Researcher: The target is a DUF1828 domain-containing protein from Streptococcus.

Target sequence: MTEHYLPVKESLGYKNVKTALWNVFQIDLDKITIREGGYENFRFDLTYNRIPIIIIVAVTGKHQQFEIGEGGTVTISLPDPDYPTSSFSETQFLDCVIKDPTIEKRIRHISGKKEENVEFLFKVLKDYLESDEAKLLLKNKDIILDTVSIDTIGVVEDHLELLLIDDNLWLSYTEHDHLLKLQEKINNYIHYLESKQYVEKYGDNFKEKVIHIIFQYAPSDNGLAFLVQVQKVLQSTDMSLKVTLPD

Starting minibinder: MRSGKEPKKINGNLLGEPEFVETAEELSEEIEEILEEYKDKEVAFPVFKVKGKYALFYIVFEN

This is the structural model for those sequences.
């Protein structure tokens, strides 16, 4: 529609964010995968001190909020080129949706129009991510999975079903530990079945034994790939892996 | 020892197909071959014990 919008990589927002990101974090924006959305809008993920932050750069009034992750979301607002003299002030709000209200309060009224404002925002963000408050956030993201027990056993139609309940978030910085614990728990389920520990209580008249994992949070792409490979590991056996994803 | 399919690329990572070996020594040898091939990368090695054998696959994390 309008000829006023530039390609994202030529936009004021990209230039200011690139400079500020380098000055504060020594990270080259050109090497980060960005997601573009019309109006010169874009977003990317920034992980620092193992905390993933979503950075959204958007023209004022043309921003749609993506889902906020556990690490938080920071929004940098830019003036709209189609309405340069509209009722919006030159002061743009930089919104930071982090669980710490002192951080949100300090950065809400910072305009992304000037590079120094973006740099100030990133310094405030870096200070937060290095703080004791952020360390508590990291501590609360541990993977909780009882790897030595079978969560539930039942008979479904004519097969034995072993439930595995996974309530954990799939965050990039906990993913490796998450996969390791799933490996350990699934191995325990396989051992329970192969050693026939179920026979005393359930008998041994099952043609099929199902390990059924129920996820409260959708696995990451690596998590899904891991599960597919586990299914292949079991395909020559009378055991199988069934996965239920959240709605 | 690795003779399987080429690894698949998923979201920038490489995913190896499962391989079965019978002994811990063979398992160690397979892991060492994968580490040599991807010596500058982070690699995870999911291992399962099934029917008295070790099933191994790998995930190479690209930076």
């Amino acid at each position: 529609m309008t000829e006023h919008y530039l390609p994202v990589k030529e936009s004021l927002g990209y230039k200011n964010v690139k400079t500020a990101l380098w000055n504060v974090f020594q990270i080259d924006l050109d090497k980060i995968t960005i997601r573009e959305g019309g109006y010169e809008n874009f977003r990317f993920d920034l992980t620092y001190n193992r905390i993933p932050i979503i950075i959204i750069v958007a023209v004022t009034g043309k921003h749609q909020q993506f889902e906020i992750g556990e690490g938080g979301t920071v929004t940098i607002s830019l003036p709209d080129p189609d309405y340069p003299t509209s009722s919006f002030s030159e002061t743009q709000f930089l919104d930071c949706v982090i669980k710490d209200p002192t951080i949100e309060k300090r950065i809400r009224h910072i305009s992304g129009k000037k590079e120094e404002n973006v740099e100030f925002l990133f310094k405030v963000l870096k200070d937060y991510l290095e703080s004791d408050e952020a360390k508590l956030l990291l501590k609360n993201k541990d993977i909780i999975l009882d790897t030595v027990s079978i969560d539930t056993i039942g008979v479904v139609e004519d097969h034995l079903e072993l439930l595995l309940i996974d309530d954990n978030l799939w965050l990039s910085y906990t993913e490796h530990d998450h996969l390791l614990k799933l490996q350990e728990k699934i191995n325990n389920y396989i051992h329970y079945l192969e050693s026939k520990q179920y026979v005393e209580k359930y008998g041994d008249n099952f043609k099929e034994k199902v390990i059924h994992i129920i996820f409260q949070y959708a696995p990451s792409d690596n998590g899904l790939a891991f599960l597919v490979q586990v299914q292949k590991v079991l395909q020559s056996t009378d055991m199988s892996l069934k996965v239920t994803l959240p709605d | 020892m690795r003779s399987g399919k080429e690894p698949k690329k998923i979201n920038g990572n490489l995913l190896g197909e499962p391989e079965f070996v019978e002994t811990a020594e063979e398992l160690s040898e397979e892991i060492e071959e994968i580490l040599e091939e991807y010596k500058d990368k982070e690699v995870a090695f999911p291992v399962f014990k099934v029917k008295g054998k070790y099933a191994l696959f790998y995930i190479v994390f690209e930076n």

Modeller: Every structure and change in binding discussed here is predicted, not measured.

Researcher: Say we engineer F61K into the binder. Gain, loss, or no real change?

Modeller: A predicted loss, so the start remains the incumbent. Binder F61, on strand 5, rests against target H176. Losing that aromatic contact may matter in this design, but the variant has no reliable pose to show what lysine does instead.

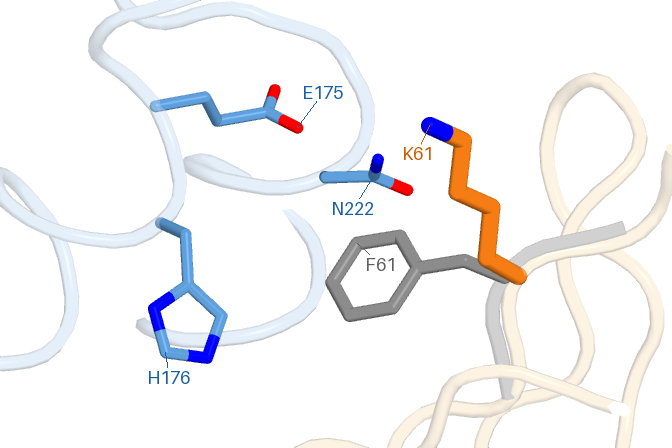
F61K laid onto the earlier pose, with the old side chain gray, the new one orange, and target E175, H176 and N222 blue. The close-ups each come from a single predicted structure, whose polar contacts are dashed; the text follows the consensus of the predictions, so the two can differ.

Researcher: Is binding enhanced by F45L?

Modeller: Yes, it is predicted to be, and this variant becomes the incumbent. At this strand 4 position, phenylalanine and leucine both merely graze target Q183, so the contacts don't explain the gain.

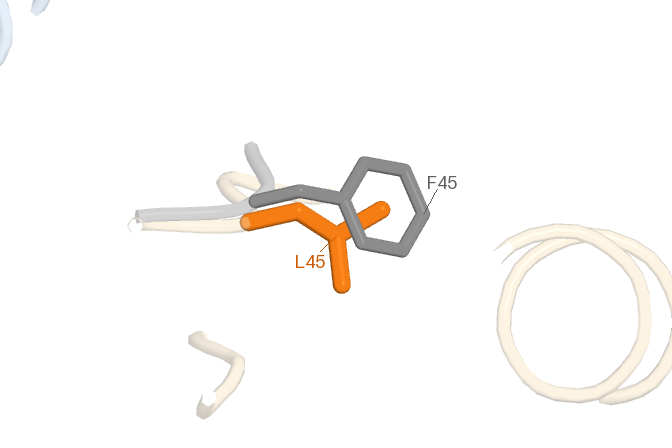
F45L, with no target residue close enough to be drawn.

Researcher: Can F57V out-bind the incumbent?

Modeller: No, it is predicted to fall far short. Binder F57, on strand 5, lies against target F226, Q229, V230 and V233, a largely hydrophobic helix face. The variant cannot be placed with confidence; valine is probably too short to cover that surface.

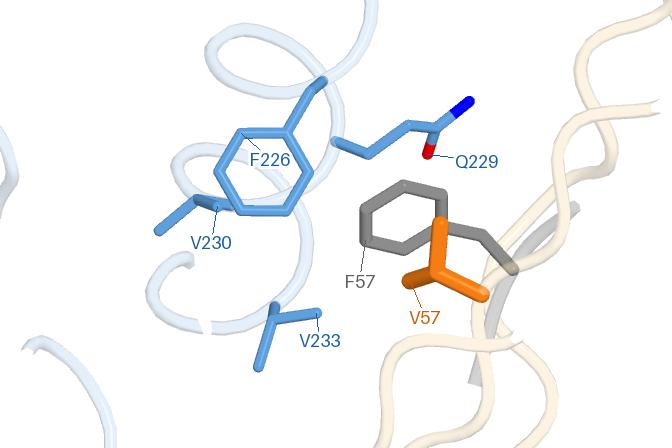
F57V beside target F226, Q229, V230 and V233.

Researcher: Relative to the incumbent, is P46F a tighter or a looser binder?

Modeller: Much tighter, as modelled, and it is carried forward. The strand 4 proline contacts only target F226, whereas phenylalanine also reaches L179, L180 and Q183. Binder A44 settles against target H176 too. The larger side chain probably buries more hydrophobic surface, and removing proline may make the strand more regular.

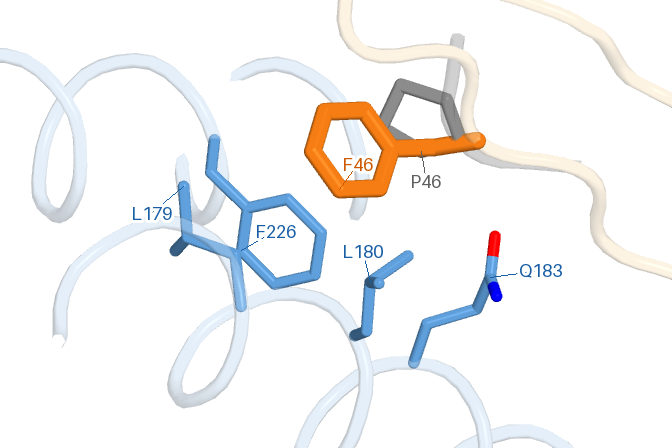
P46F with target L179, L180, Q183 and F226.

Researcher: What happens to binding if I introduce V47T/F48T/V50N?

Modeller: Predicted binding drops sharply. Along the incumbent's strand 4, the V47 backbone hydrogen-bonds to target Q183 and N187. Binder F48 nestles among target Q183, I186, N187, F226 and V230, and binder V50 meets target I190. The variant has no dependable pose. Small polar side chains probably suit this greasy surface poorly, though no single substitution can be blamed.

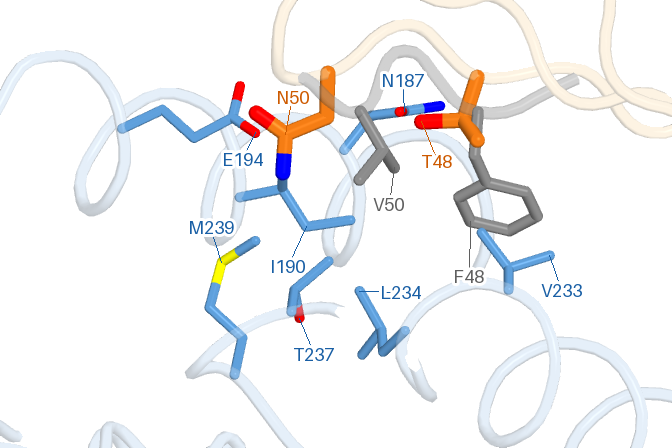
F48T and V50N laid onto the earlier pose, with target N187, I190, E194, V233, L234, T237 and M239.

Researcher: Say we put F61K into the present incumbent. Gain, loss, or no real change?

Modeller: No real change is predicted, so F61 stays. Either side chain only brushes target E175 and N222, although the variant loses the contact between binder A44 and target H176. In this background F61 no longer rests on H176, which may be why replacing it costs less than before.

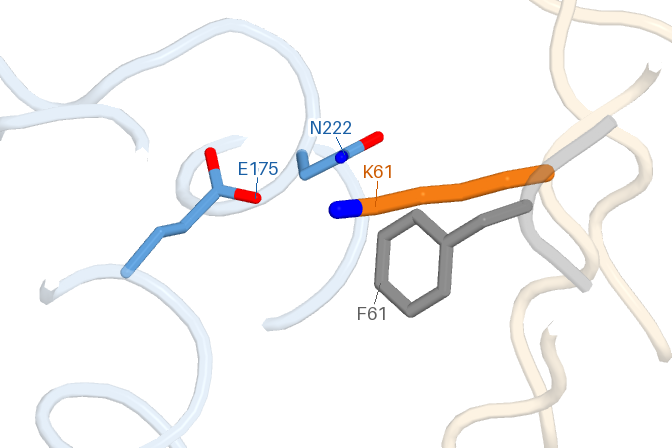
F61K near target E175 and N222.

Researcher: Does L45D enhance binding?

Modeller: No, predicted binding is greatly diminished, with no trustworthy pose. Binder L45 only skims target L180 and Q183, so lost contacts hardly explain it. Aspartate is a poor strand former, and its charge may be costly near the target's leucines.

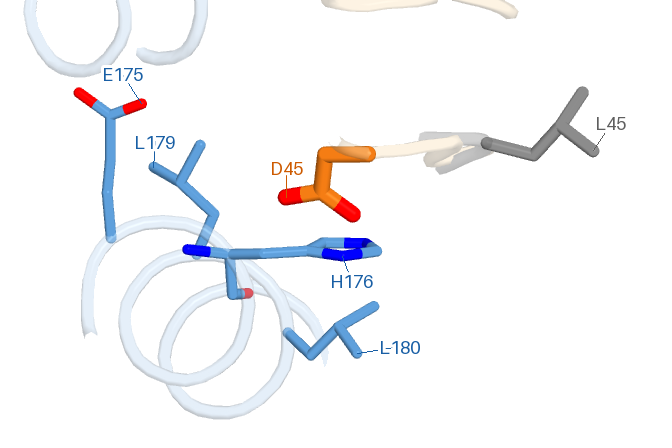
L45D laid onto the earlier pose, with target E175, H176, L179 and L180.

Researcher: Can G16H/F20V/V50W out-bind the incumbent?

Modeller: No, it falls far short in the prediction. Binder G16, on strand 2, makes a backbone hydrogen bond to target Q229, and binder F20, on strand 3, leans on target V233. Neither replacement holds a steady contact. Tryptophan at 50 trades target I190 for V233 and T237. Binder L15, P18 and K51 also lose their packing against target A225, K232 and T237, respectively. That spread suggests a disturbed fit, without identifying which substitution causes it.

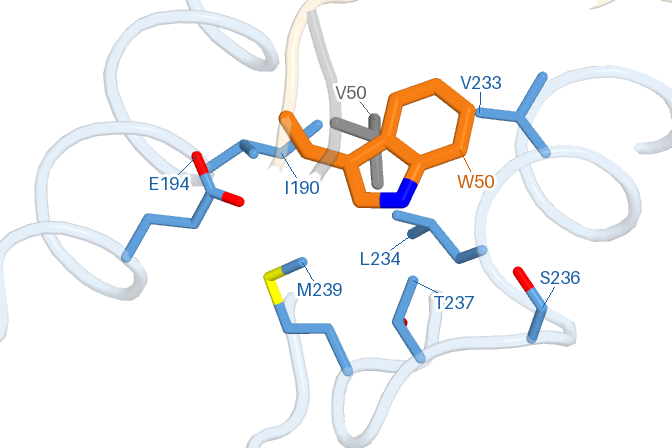
V50W among target I190, E194, V233, L234, S236, T237 and M239.

Researcher: Is N13S/V21F/F61K tighter or looser than the incumbent?

Modeller: Tighter, by prediction, and all three substitutions are kept. On strand 2, serine preserves asparagine's hydrogen bond to target N222. Position 21, on strand 3, has no lasting target contact before or after. Binder K61 now forms a salt bridge with target E175, which phenylalanine only brushes. Meanwhile, binder N11 and A44 stop packing against target D221 and H176, respectively. The charge pair may help, but F61K alone gives no gain, so the credit belongs to the combination.

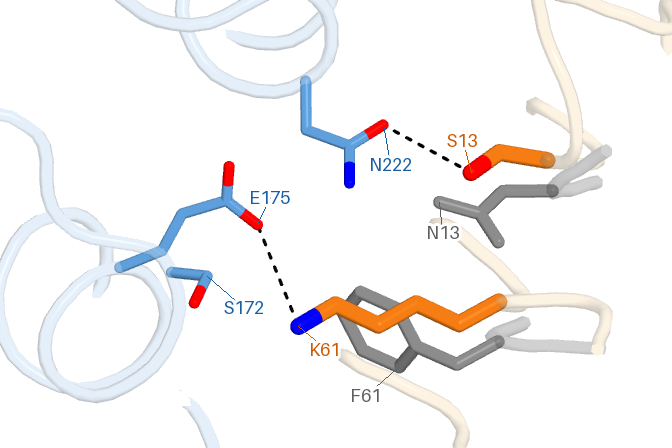
F61K and N13S with target S172, E175 and N222.

Researcher: Suppose I introduce I10W/N11R/F48Q. What happens to binding?

Modeller: It is expected to decrease steeply, and no convincing pose emerges. In the incumbent, I10 on strand 1 lightly touches target N222 and A225, while loop residue N11 hydrogen-bonds to target D221. Binder F48 sits against target residues including I186, F226 and V230. Polar glutamine plausibly fits that site badly, but the other substitutions could contribute.

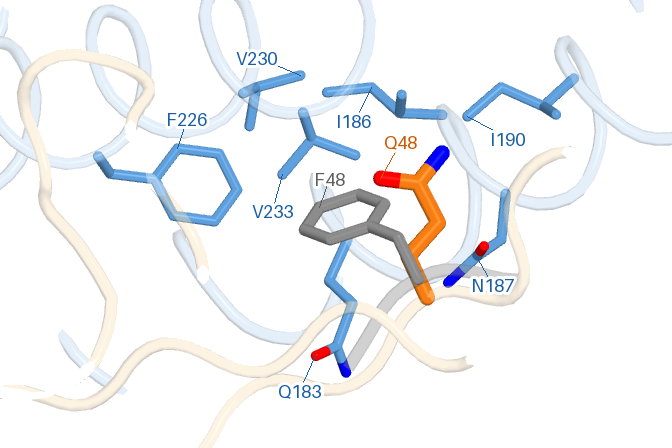
F48Q laid onto the earlier pose, with target Q183, I186, N187, I190, F226, V230 and V233.

Researcher: Say we make L15S/A55F/K61S. Gain, loss, or no real change?

Modeller: A computed loss. Binder L15, on strand 2, covers target A225 and Q229, while serine scarcely reaches Q229. Phenylalanine at 55, on strand 5, meets target V233 just as alanine does, and serine at 61 gives up the salt bridge. Binder L14 and E17 gain packing on target Q229 and K232, but binder S13, F20 and K51 lose their links to target N222, V233 and S236, respectively. The losses seem to outweigh the gains, though each substitution's share is unclear.

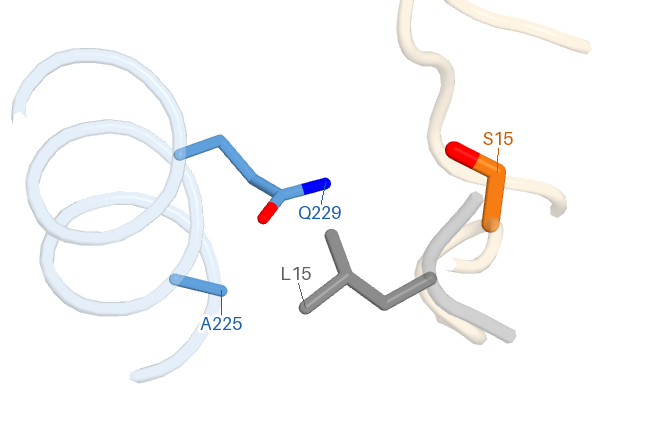
L15S beside target A225 and Q229.

Researcher: Is binding enhanced by K51T?

Modeller: No, it is essentially unaltered in the prediction, so K51 stays. This binder loop residue hydrogen-bonds to the backbone of target S236 and lies against T237. Threonine drops both contacts but keeps the bond from its own backbone to target E194, and binder V50 picks up target L234. Either the lysine side chain adds little or the new packing compensates.

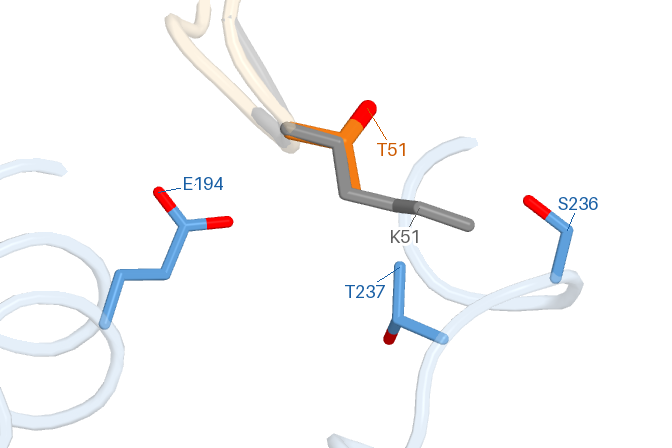
K51T with target E194, S236 and T237.

Researcher: Can F46L out-bind the incumbent?

Modeller: No, the prediction is a tie, and F46 is retained. Leucine loses target L180 but still reaches L179, Q183 and F226. This suggests the position needs a sizeable hydrophobic side chain, which need not be aromatic.

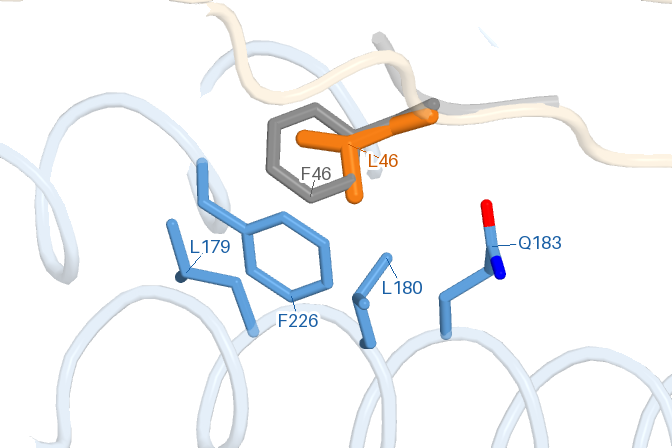
F46L with target L179, L180, Q183 and F226.

Researcher: Is I59Q a tighter or a looser binder?

Modeller: Looser, as modelled. Binder I59, on strand 5, presses against target N222, whereas glutamine hydrogen-bonds to that residue's backbone. Binder N11 also regains packing on target D221. The new bond probably fails to repay the lost isoleucine packing and the cost of stripping water from an amide.

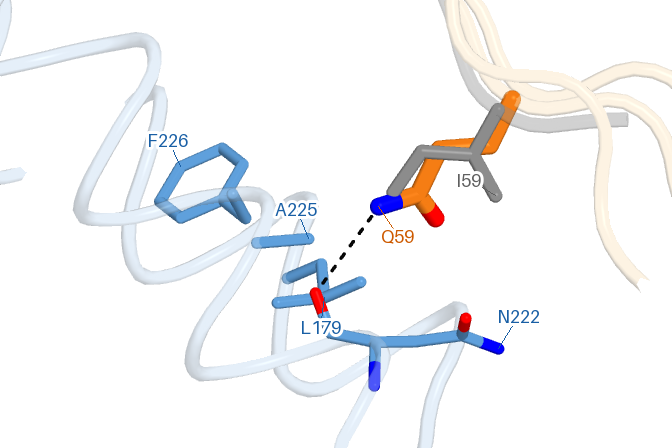
I59Q near target L179, N222, A225 and F226.

Researcher: What happens to binding with L45N/F46Y/F48L?

Modeller: Predicted binding decreases. Asparagine at 45 grazes target Q183 but no longer L180, and tyrosine at 46 keeps phenylalanine's partners. Leucine at 48 holds target V230 and adds V233, yet loses Q183, I186, N187 and F226. Binder V50 gains target V233, while binder F57 loses target V230. Poorer filling at 48 is a plausible cause, but the added polarity at 45 or 46 could also matter.

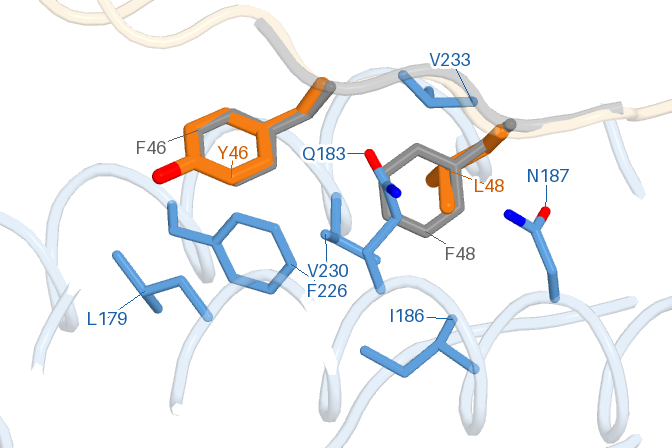
F48L and F46Y with target L179, Q183, I186, N187, F226, V230 and V233.

Researcher: Which design is best overall?

Modeller: The one carrying N13S/V21F/F45L/P46F/F61K. It is predicted to bind far better than the start, with a confidently modelled interface.

Its sequence: MRSGKEPKKINGSLLGEPEFFETAEELSEEIEEILEEYKDKEVALFVFKVKGKYALFYIVKEN

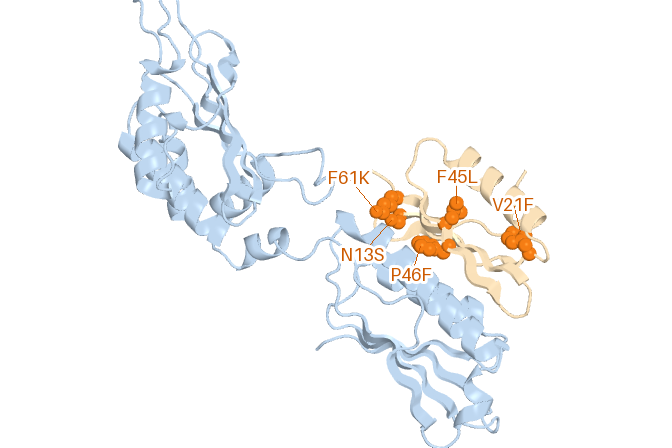
The whole final complex, with the target pale blue, the binder pale orange, and side chains that differ from the start as orange spheres.

Researcher: What does this target want from a binder?

Modeller: The predictions favor a hydrophobic sheet face laid across the target's helices, around target F226 and V230. On the binder, that means phenylalanine or leucine at 46, phenylalanine at 57 and isoleucine at 59. Phenylalanine also looks preferable at 48, though it is only ever replaced alongside other residues. Leucine is favored at 45 despite making little contact, and binder L15, P18, F20, V50 and A55 extend the packing.

Polar contacts surround that core. The binder backbone at 16, 47, 49 and 51 hydrogen-bonds to target Q229, Q183, N187 and E194. Binder N11 and S13 bond to target D221 and N222, and binder E17 and K61 pair with target K232 and E175. Lysine's value at 61 depends on the surrounding sequence, while 51 tolerates threonine.

The predictions argue against proline at 46, aspartate at 45, shrinking 57 to valine, and trading packing for a hydrogen bond at 59. They also disfavor the combinations that make 48 smaller or polar, put asparagine or tryptophan at 50, or strip the contacts at 15 and 61.